# Mutating a nanobody against a Lachnospiraceae protein

The target was a Lachnospiraceae protein annotated as telomeric repeat-binding factor 2, possibly a single domain of it. Its site combined a partly hydrophobic surface of strands with a neighbouring acidic loop.

Target sequence: MANLTNFIYCINAERIPAGDGKGESINAMGVLSALTPEFVPGTFSFSIIFSVLDVDVSSNNTIQIVFSKDGEEKGLIDSGNITIPPMPNENEIGLPDEYKGLNMSMDFRNVIFEAEGLYDTAVFFNGQLLGHNPIYVKGKR

Starting nanobody (VHH): EVQLVESGGGLVQAGESLRLSCAASGSILSIRAAGWYRQPPGKQREGVAAIIGESGRFYAESVKGRFAISKANAKNTVYLQMNSLRPEDTAVYYCKVFQGRTSYWGQGTQVTVSS

Structure prediction before any mutation:
């Protein structure tokens, strides 16, 4: 059953090719324990990184994230369903099936935060909630 | 450890309603994230509904407008209100509760909808 791991909030995420030119990895730059715009209300840019393991990479899969403030019904960010097509991956040859998976990164630029408080990123895979990832938002001033 | 017990399943006729409950006990602080899943006969388990925080609610397209997920943190209980039931809603229903990076599953409760 698919599972979520390696979820990180960061200032920026960068995809880099593997040294052998096959596959890629993700650099997390400026890992965050809180989102700290200069002011609230105000804007803040950040990225998320995560992995989904135990995935059938030979079929279409869908990922959706919803980033929302606790207590609000509407997500501040909703990616919708993102289709991930099947891709050959020689780096997964010989891995047990439960360790085959996907690495994801998403960038959010100039997100408008109307209020301080607890926010959460929900990650859905093939319509199933895999996990939730709370983070606090606090203005510096 | 956290233990989950589902209840409220049963046999009903099409168009009727059921309310499922999932009571969490053991080493649990509060339920921030939970979901309902179902396994129809001969098929894989599929997501039905999820709740995150106080009001983040998500539904499979096949149940939108008919099912409603809720929780009562004072009782450490998650609910699924199922209205306008159809024969294709027949399945074993499972709850899942998240605590940190760990998730816990209930044993499942059978829902059977006759035409």
């Amino acid at each position: 059953m698919a599972n979520l791991t390696n979820f990180i909030y960061c200032i920026n995420a960068e995809r880099i090719p593997a040294g052998d030119g096959k596959g890629e990895s993700i650099n997390a730059m400026g890992v965050l324990s809180a989102l700290t715009p200069e002011f609230v209300p105000g804007t803040f840019s950040f990225s998320i990184i995560f992995s989904v393991l135990d995935v059938d990479v030979s079929s279409n899969n869908t990922i959706q994230i919803v980033f929302s403030k606790d207590g609000e019904e509407k997500g501040l960010i909703d990616s919708g369903n993102i289709t991930i097509p099947p891709m050959p991956n020689e780096n997964e040859i010989g891995l047990p099936d439960e360790y085959k998976g996907l690495n994801m990164s998403m960038d959010f630029r100039n997100v408008i935060f109307e209020a301080e408080g607890l926010y959460d990123t929900a990650v859905f895979f093939n319509g199933q909630l895999l996990g939730h990832n709370p983070i606090y938002v606090k203005g510096k001033r | 450890e956290v233990q989950l017990v589902e209840s409220g399943g049963g046999l009903v006729q099409a168009g009727e309603s059921l309310r499922l409950s999932c009571a969490a006990s053991g080493s649990i602080l509060s339920i921030r994230a939970a979901g309902w899943y179902r396994q129809p006969p001969g098929k894989q388990r599929e997501g039905v509904a999820a709740i995150i925080g106080e009001s983040g609610r998500f539904y499979a397209e096949s149940v939108k407008g008919r099912f409603a997920i809720s929780k009562a943190n004072a009782k450490n209980t998650v609910y699924l209100q199922m209205n306008s039931l159809r024969p294709e809603d027949t399945a074993v229903y499972y709850c899942k509760v998240f605590q940190g990076r760990t998730s816990y599953w209930g044993q499942g409760t059978q829902v059977t909808v006759s035409s």

The target's strands carried V66, D120, A122, F124 and Q128 through H132, and its loop carried D70, E72 and E73. The nanobody met them with its three binding loops, CDR1 to CDR3, and part of its framework. All mutations were in the nanobody, numbered sequentially rather than by an antibody scheme. Every structure and effect on binding described here was computed, not measured.

## The strands and the acidic loop

The first mutant combined F to V at position 58 with F to W at position 98. F58, in CDR2, had rested on the target's V66 and F124, and F98, in CDR3, along its L129 through H132. The pair was predicted to be very harmful. No reliable binding pose emerged, perhaps because two aromatic contacts were reshaped at once.

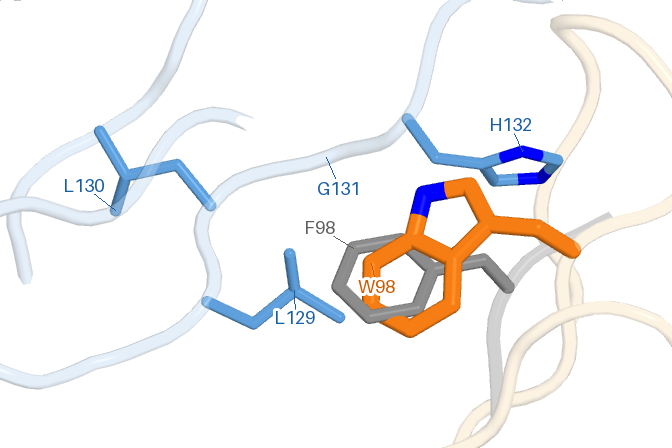
F to W at position 98, with the old side chain gray, the new one orange and target residues L129 through H132 blue. In every panel, a dashed line is a polar contact in that particular model; the text follows the consensus of the predictions, so the two can differ.

Next came S to V at position 55 and G to Y at position 56. S55 had hydrogen-bonded to the target's backbone at G71, E72 and E73, while G56 only grazed E72. Predicted to be helpful, both mutations entered the running best. V55 lay against the same loop and Y56 reached the target's V66, although F58 left V66 and I52 left the target's H132. Added nonpolar contact may have outweighed the lost hydrogen bonds.

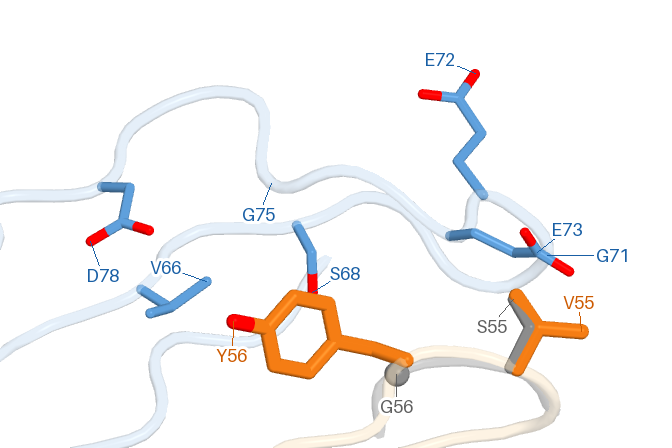
S to V at position 55 and G to Y at position 56, near target V66 and G71 through E73.

F to L at position 58 and F to T at position 98 replaced the rings lying, respectively, on the target's F124 and G127 and on its L129 through H132. This mutant was predicted to be severely harmful and could not be placed with confidence. The smaller side chains may have covered the strands poorly.

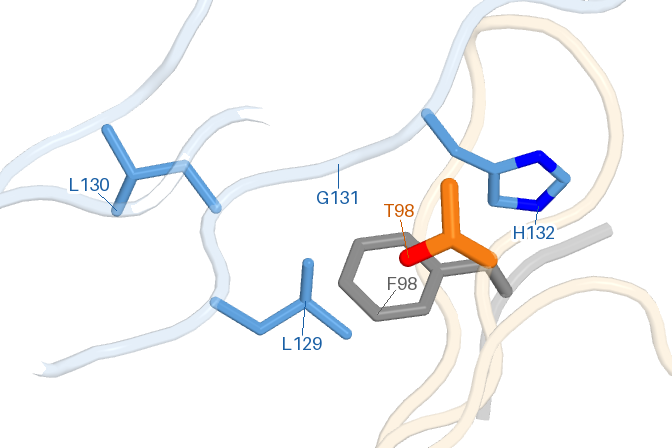
F to T at position 98, beside target L129 through H132.

A to N at position 34 accompanied Y to H at position 56. A34 had brushed the target's L129, and Y56 had covered its V66. The combination was predicted to be harmful. N34 found no steady partner, while H56 hydrogen-bonded to the target's S68 and loop backbone. Elsewhere, contacts from I52 to target D120 and from E54 to target D70 disappeared. New hydrogen bonds may not have repaid those losses and the cost of displacing water.

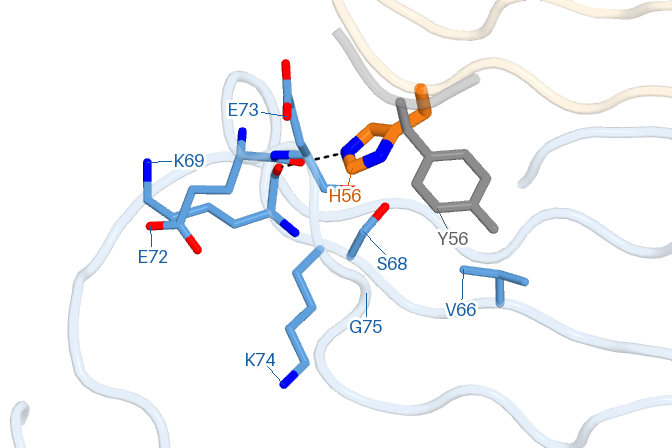
Y to H at position 56, among target V66, S68, K69, E72 and E73.

## Around the target's L129 and H132

Another mutant carried I to V at position 52 and G to P at position 100. I52 had sat against the target's D120, A122 and L129, whereas G100 scarcely reached its H132. Together they were predicted to be highly harmful, leaving no trustworthy pose. Reduced packing or a proline-stiffened CDR3 could have contributed.

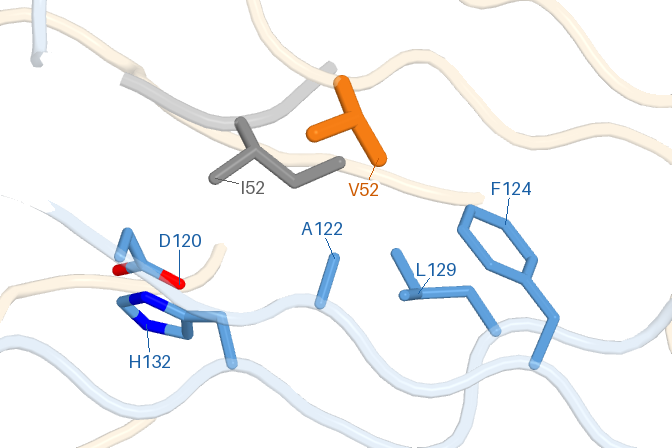
I to V at position 52, facing target D120, A122 and L129.

A to S at position 33 altered a CDR1 residue that touched the target's H132. This single mutation was predicted to be very harmful. No dependable pose remained to explain why, but a hydroxyl may be costly in a snug space suited to a methyl group.

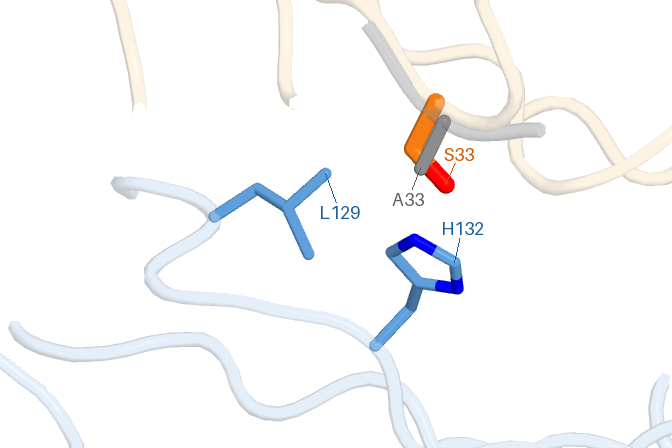
A to S at position 33, near target L129 and H132.

I to M at position 52 and Y to V at position 56 changed the isoleucine on the target's D120, A122 and L129 and the tyrosine on its V66. The effect was predicted to be strongly harmful, and the nanobody's placement became uncertain. Flexible methionine and short valine may have matched these surfaces less closely.

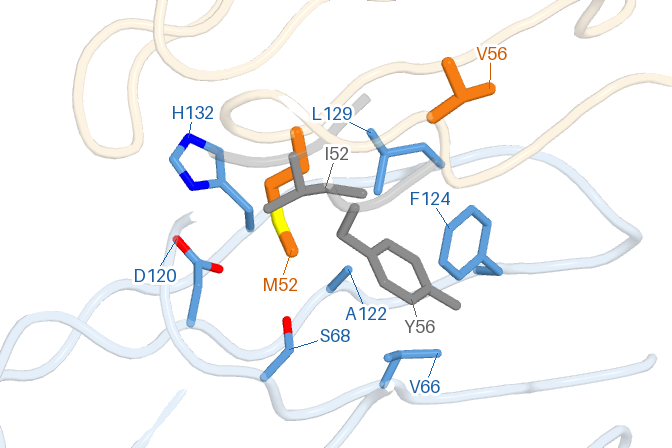
I to M at position 52 and Y to V at position 56, with target V66, D120, A122 and L129.

A to R at position 33 was paired with Y to F at position 56, where the old residues met the target's H132 and V66, respectively. This was predicted to be very harmful, with no convincing complex. Arginine may have crowded the interface, though loss of the tyrosine hydroxyl could also have mattered.

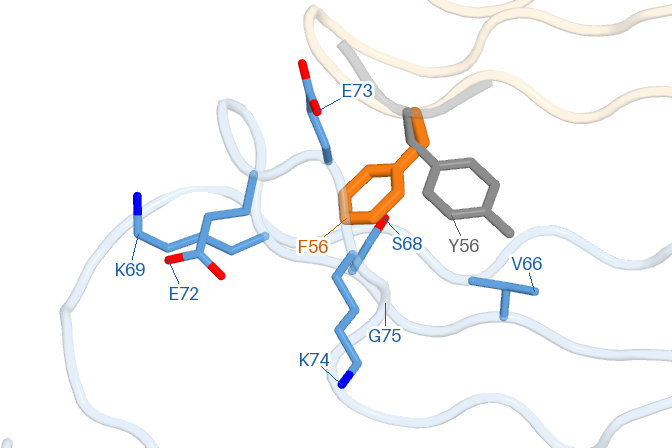
Y to F at position 56, laid onto the earlier design's pose near target V66, E73 and K74.

I to L at position 52 came with G to L at position 53. I52 had contacted the target's D120, A122 and L129, and G53 had skimmed its D70. The mutations were predicted to be harmful. The pose shifted, putting L52 on the target's V66, A122 and F124, while L53 made only glancing contacts. The nanobody's A33 and A50 lost their hold on target H132 and L129, suggesting that the reshaped CDR2 fitted at the expense of other contacts.

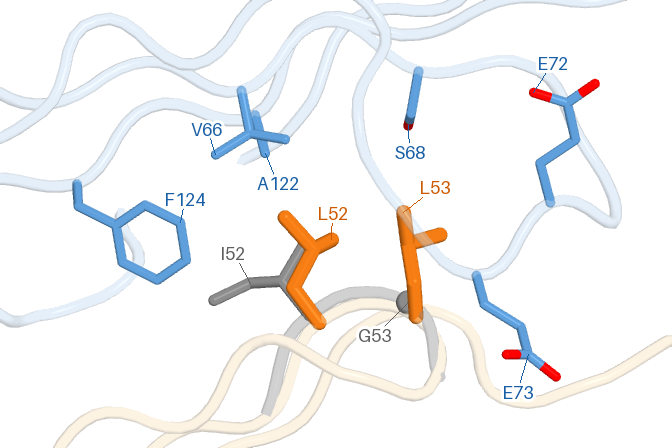
I to L at position 52 and G to L at position 53, with the old binder laid onto the new pose near target V66, A122 and F124.

## Across the site, from G71 to F124 and H132

V to H at position 55 and F to I at position 98 affected residues lying on the target's G71 through E73 and L129 through H132, respectively. Predicted to be severely harmful, they left the binding geometry unresolved. Branched isoleucine may have substituted poorly for a flat ring, but the histidine's share was unknown.

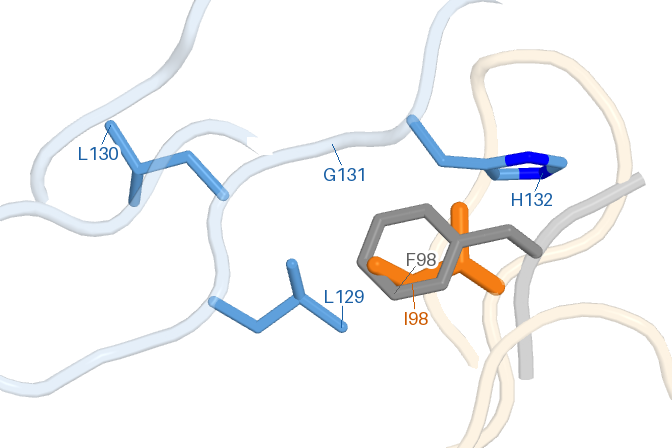
F to I at position 98, alongside target L129 through H132.

F to Y at position 58 arrived with R to K at position 101. F58 had touched the target's F124 and G127, and R101 had just reached its F7 and N133. These mutations were predicted to be helpful and joined the running best. Y58 stayed on target F124, and K101 grazed target N133. The contacts did not explain the gain.

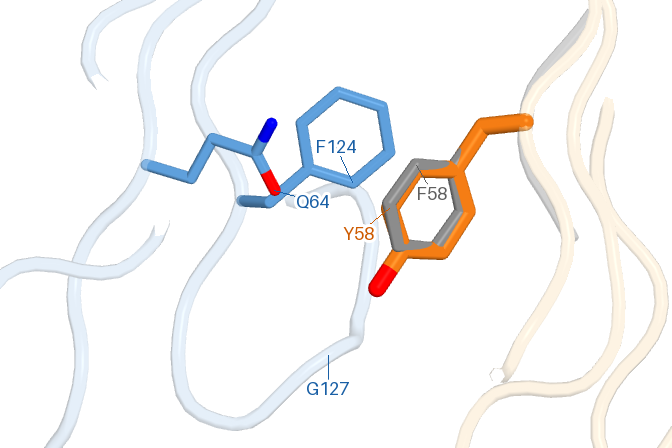
F to Y at position 58, near target Q64, F124 and G127.

I to H at position 52 and F to V at position 98 replaced two residues sharing the target's L129, one also reaching its D120 and A122, the other its L130 through H132. The result was predicted to be very harmful. No pose was reliable, plausibly because both mutations reduced hydrophobic cover there.

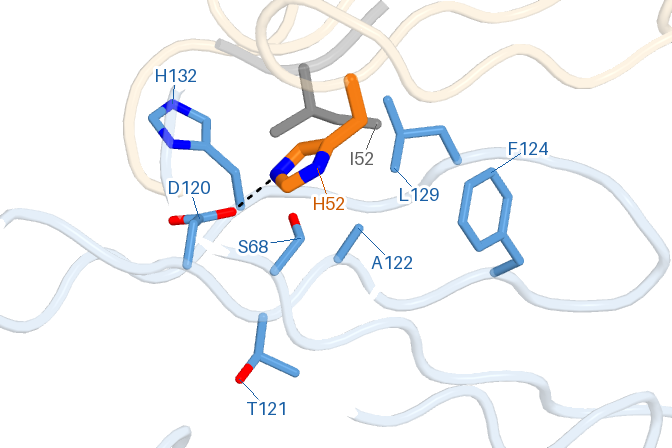
I to H at position 52, facing target D120, A122 and L129.

A to F at position 33 and G to L at position 53 enlarged the alanine on the target's H132 and the glycine near its D70. They were predicted to be highly harmful. The complex was poorly defined, and crowding was one possible cause.

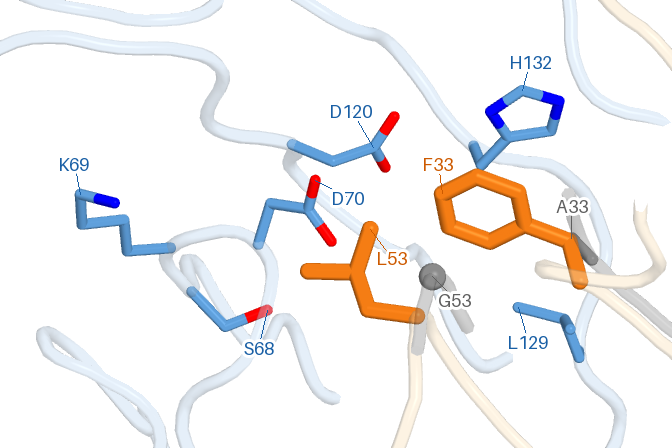
A to F at position 33 and G to L at position 53, with target D70, D120 and H132.

I to V at position 52 then appeared alone, shortening the side chain on the target's D120, A122 and L129. It was predicted to be harmful. V52 kept the other contacts but no longer reached A122, suggesting that isoleucine's extra carbon filled useful space.

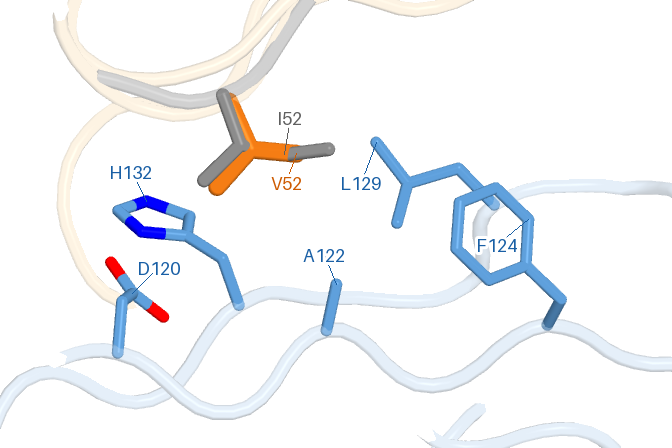
I to V at position 52, beside target D120, A122 and L129.

Y to G at position 58 and F to G at position 98 removed the rings on the target's F124 and L129 through H132. Their removal was predicted to be severely harmful, and no credible pose was found. Glycine probably sacrificed packing while loosening the backbone.

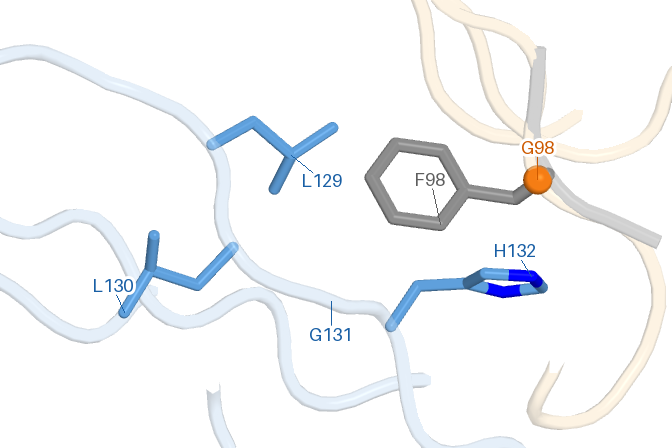
F to G at position 98, laid onto the earlier design's pose by target L129 through H132.

A to P at position 50 and Y to W at position 58 changed residues resting on the target's L129 and F124, respectively. This pairing was predicted to be very harmful. Without a settled pose, backbone strain from proline and excess bulk from tryptophan both remained possible causes.

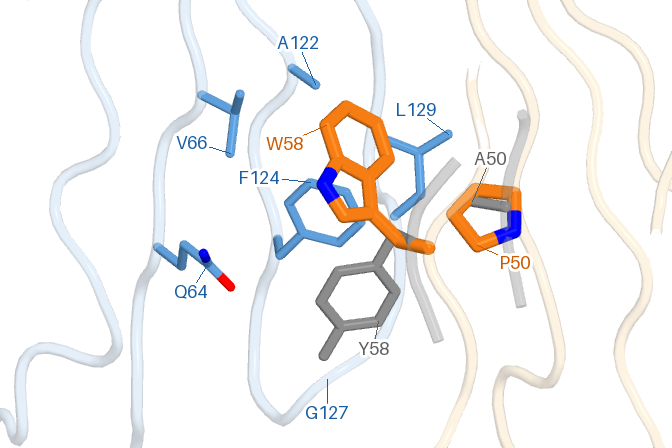
A to P at position 50 and Y to W at position 58, near target V66, F124 and L129.

## Beside the target's D70

E to K at position 54 reversed a charge. E54 had made a backbone hydrogen bond to the target's D70, with the two acidic side chains close together. The mutation was predicted to be helpful and became part of the running best. K54 kept that bond and lay against target D70 and G71, probably replacing repulsion with a charge suited to the acidic loop.

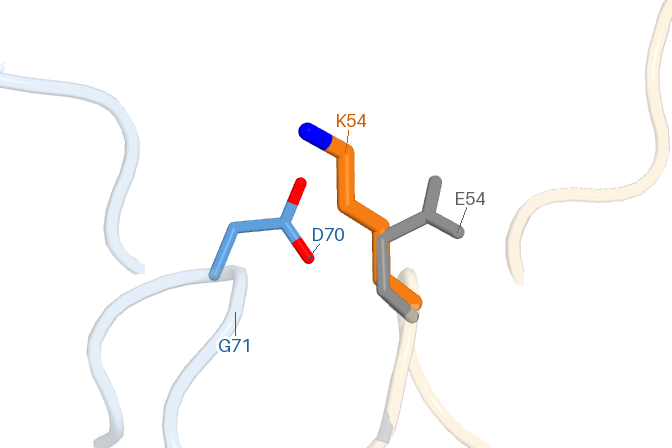
E to K at position 54, next to target D70 and G71.

## The whole interface

The best design overall carried the new residues K54, V55, Y56, Y58 and K101. It was predicted to bind far better than the start, although its modelled interface was only moderately confident.

Final sequence: EVQLVESGGGLVQAGESLRLSCAASGSILSIRAAGWYRQPPGKQREGVAAIIGKVYRYYAESVKGRFAISKANAKNTVYLQMNSLRPEDTAVYYCKVFQGKTSYWGQGTQVTVSS

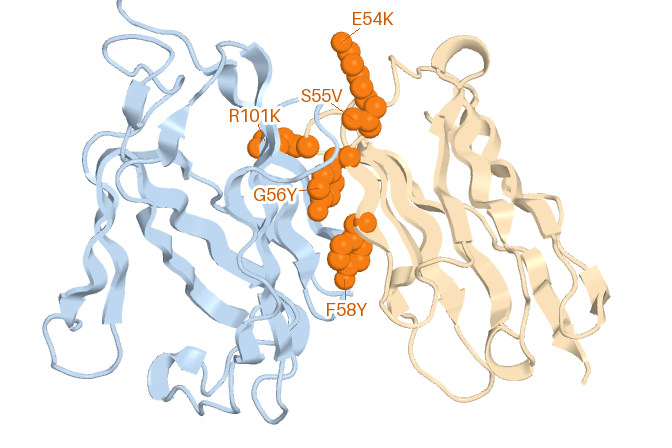
The final complex, with the target pale blue, the nanobody pale orange and side chains differing from the start as orange spheres.

On the strands, the predictions favored close nonpolar packing: the nanobody's I52 against target D120, A122 and L129, its small A33 and A50 against H132 and L129, and its aromatic Y58 and F98 on F124 and L129 through H132. Its framework residues Y37, R45 and W105 added contacts but were never varied.

At the acidic loop, they favored a positive side chain at nanobody position 54, while the unchanged R32 formed a salt bridge with target D70. The nanobody's V55 and Y56 were favored as a pair, covering the loop and target V66.

The predictions argued against shortening I52 or giving A33 a hydroxyl, each tested alone. They also disfavored every mutant that replaced F98 or Y56, removed the ring at position 58, put bulk at 33 or 53, or introduced proline, although those warnings rested on paired mutations.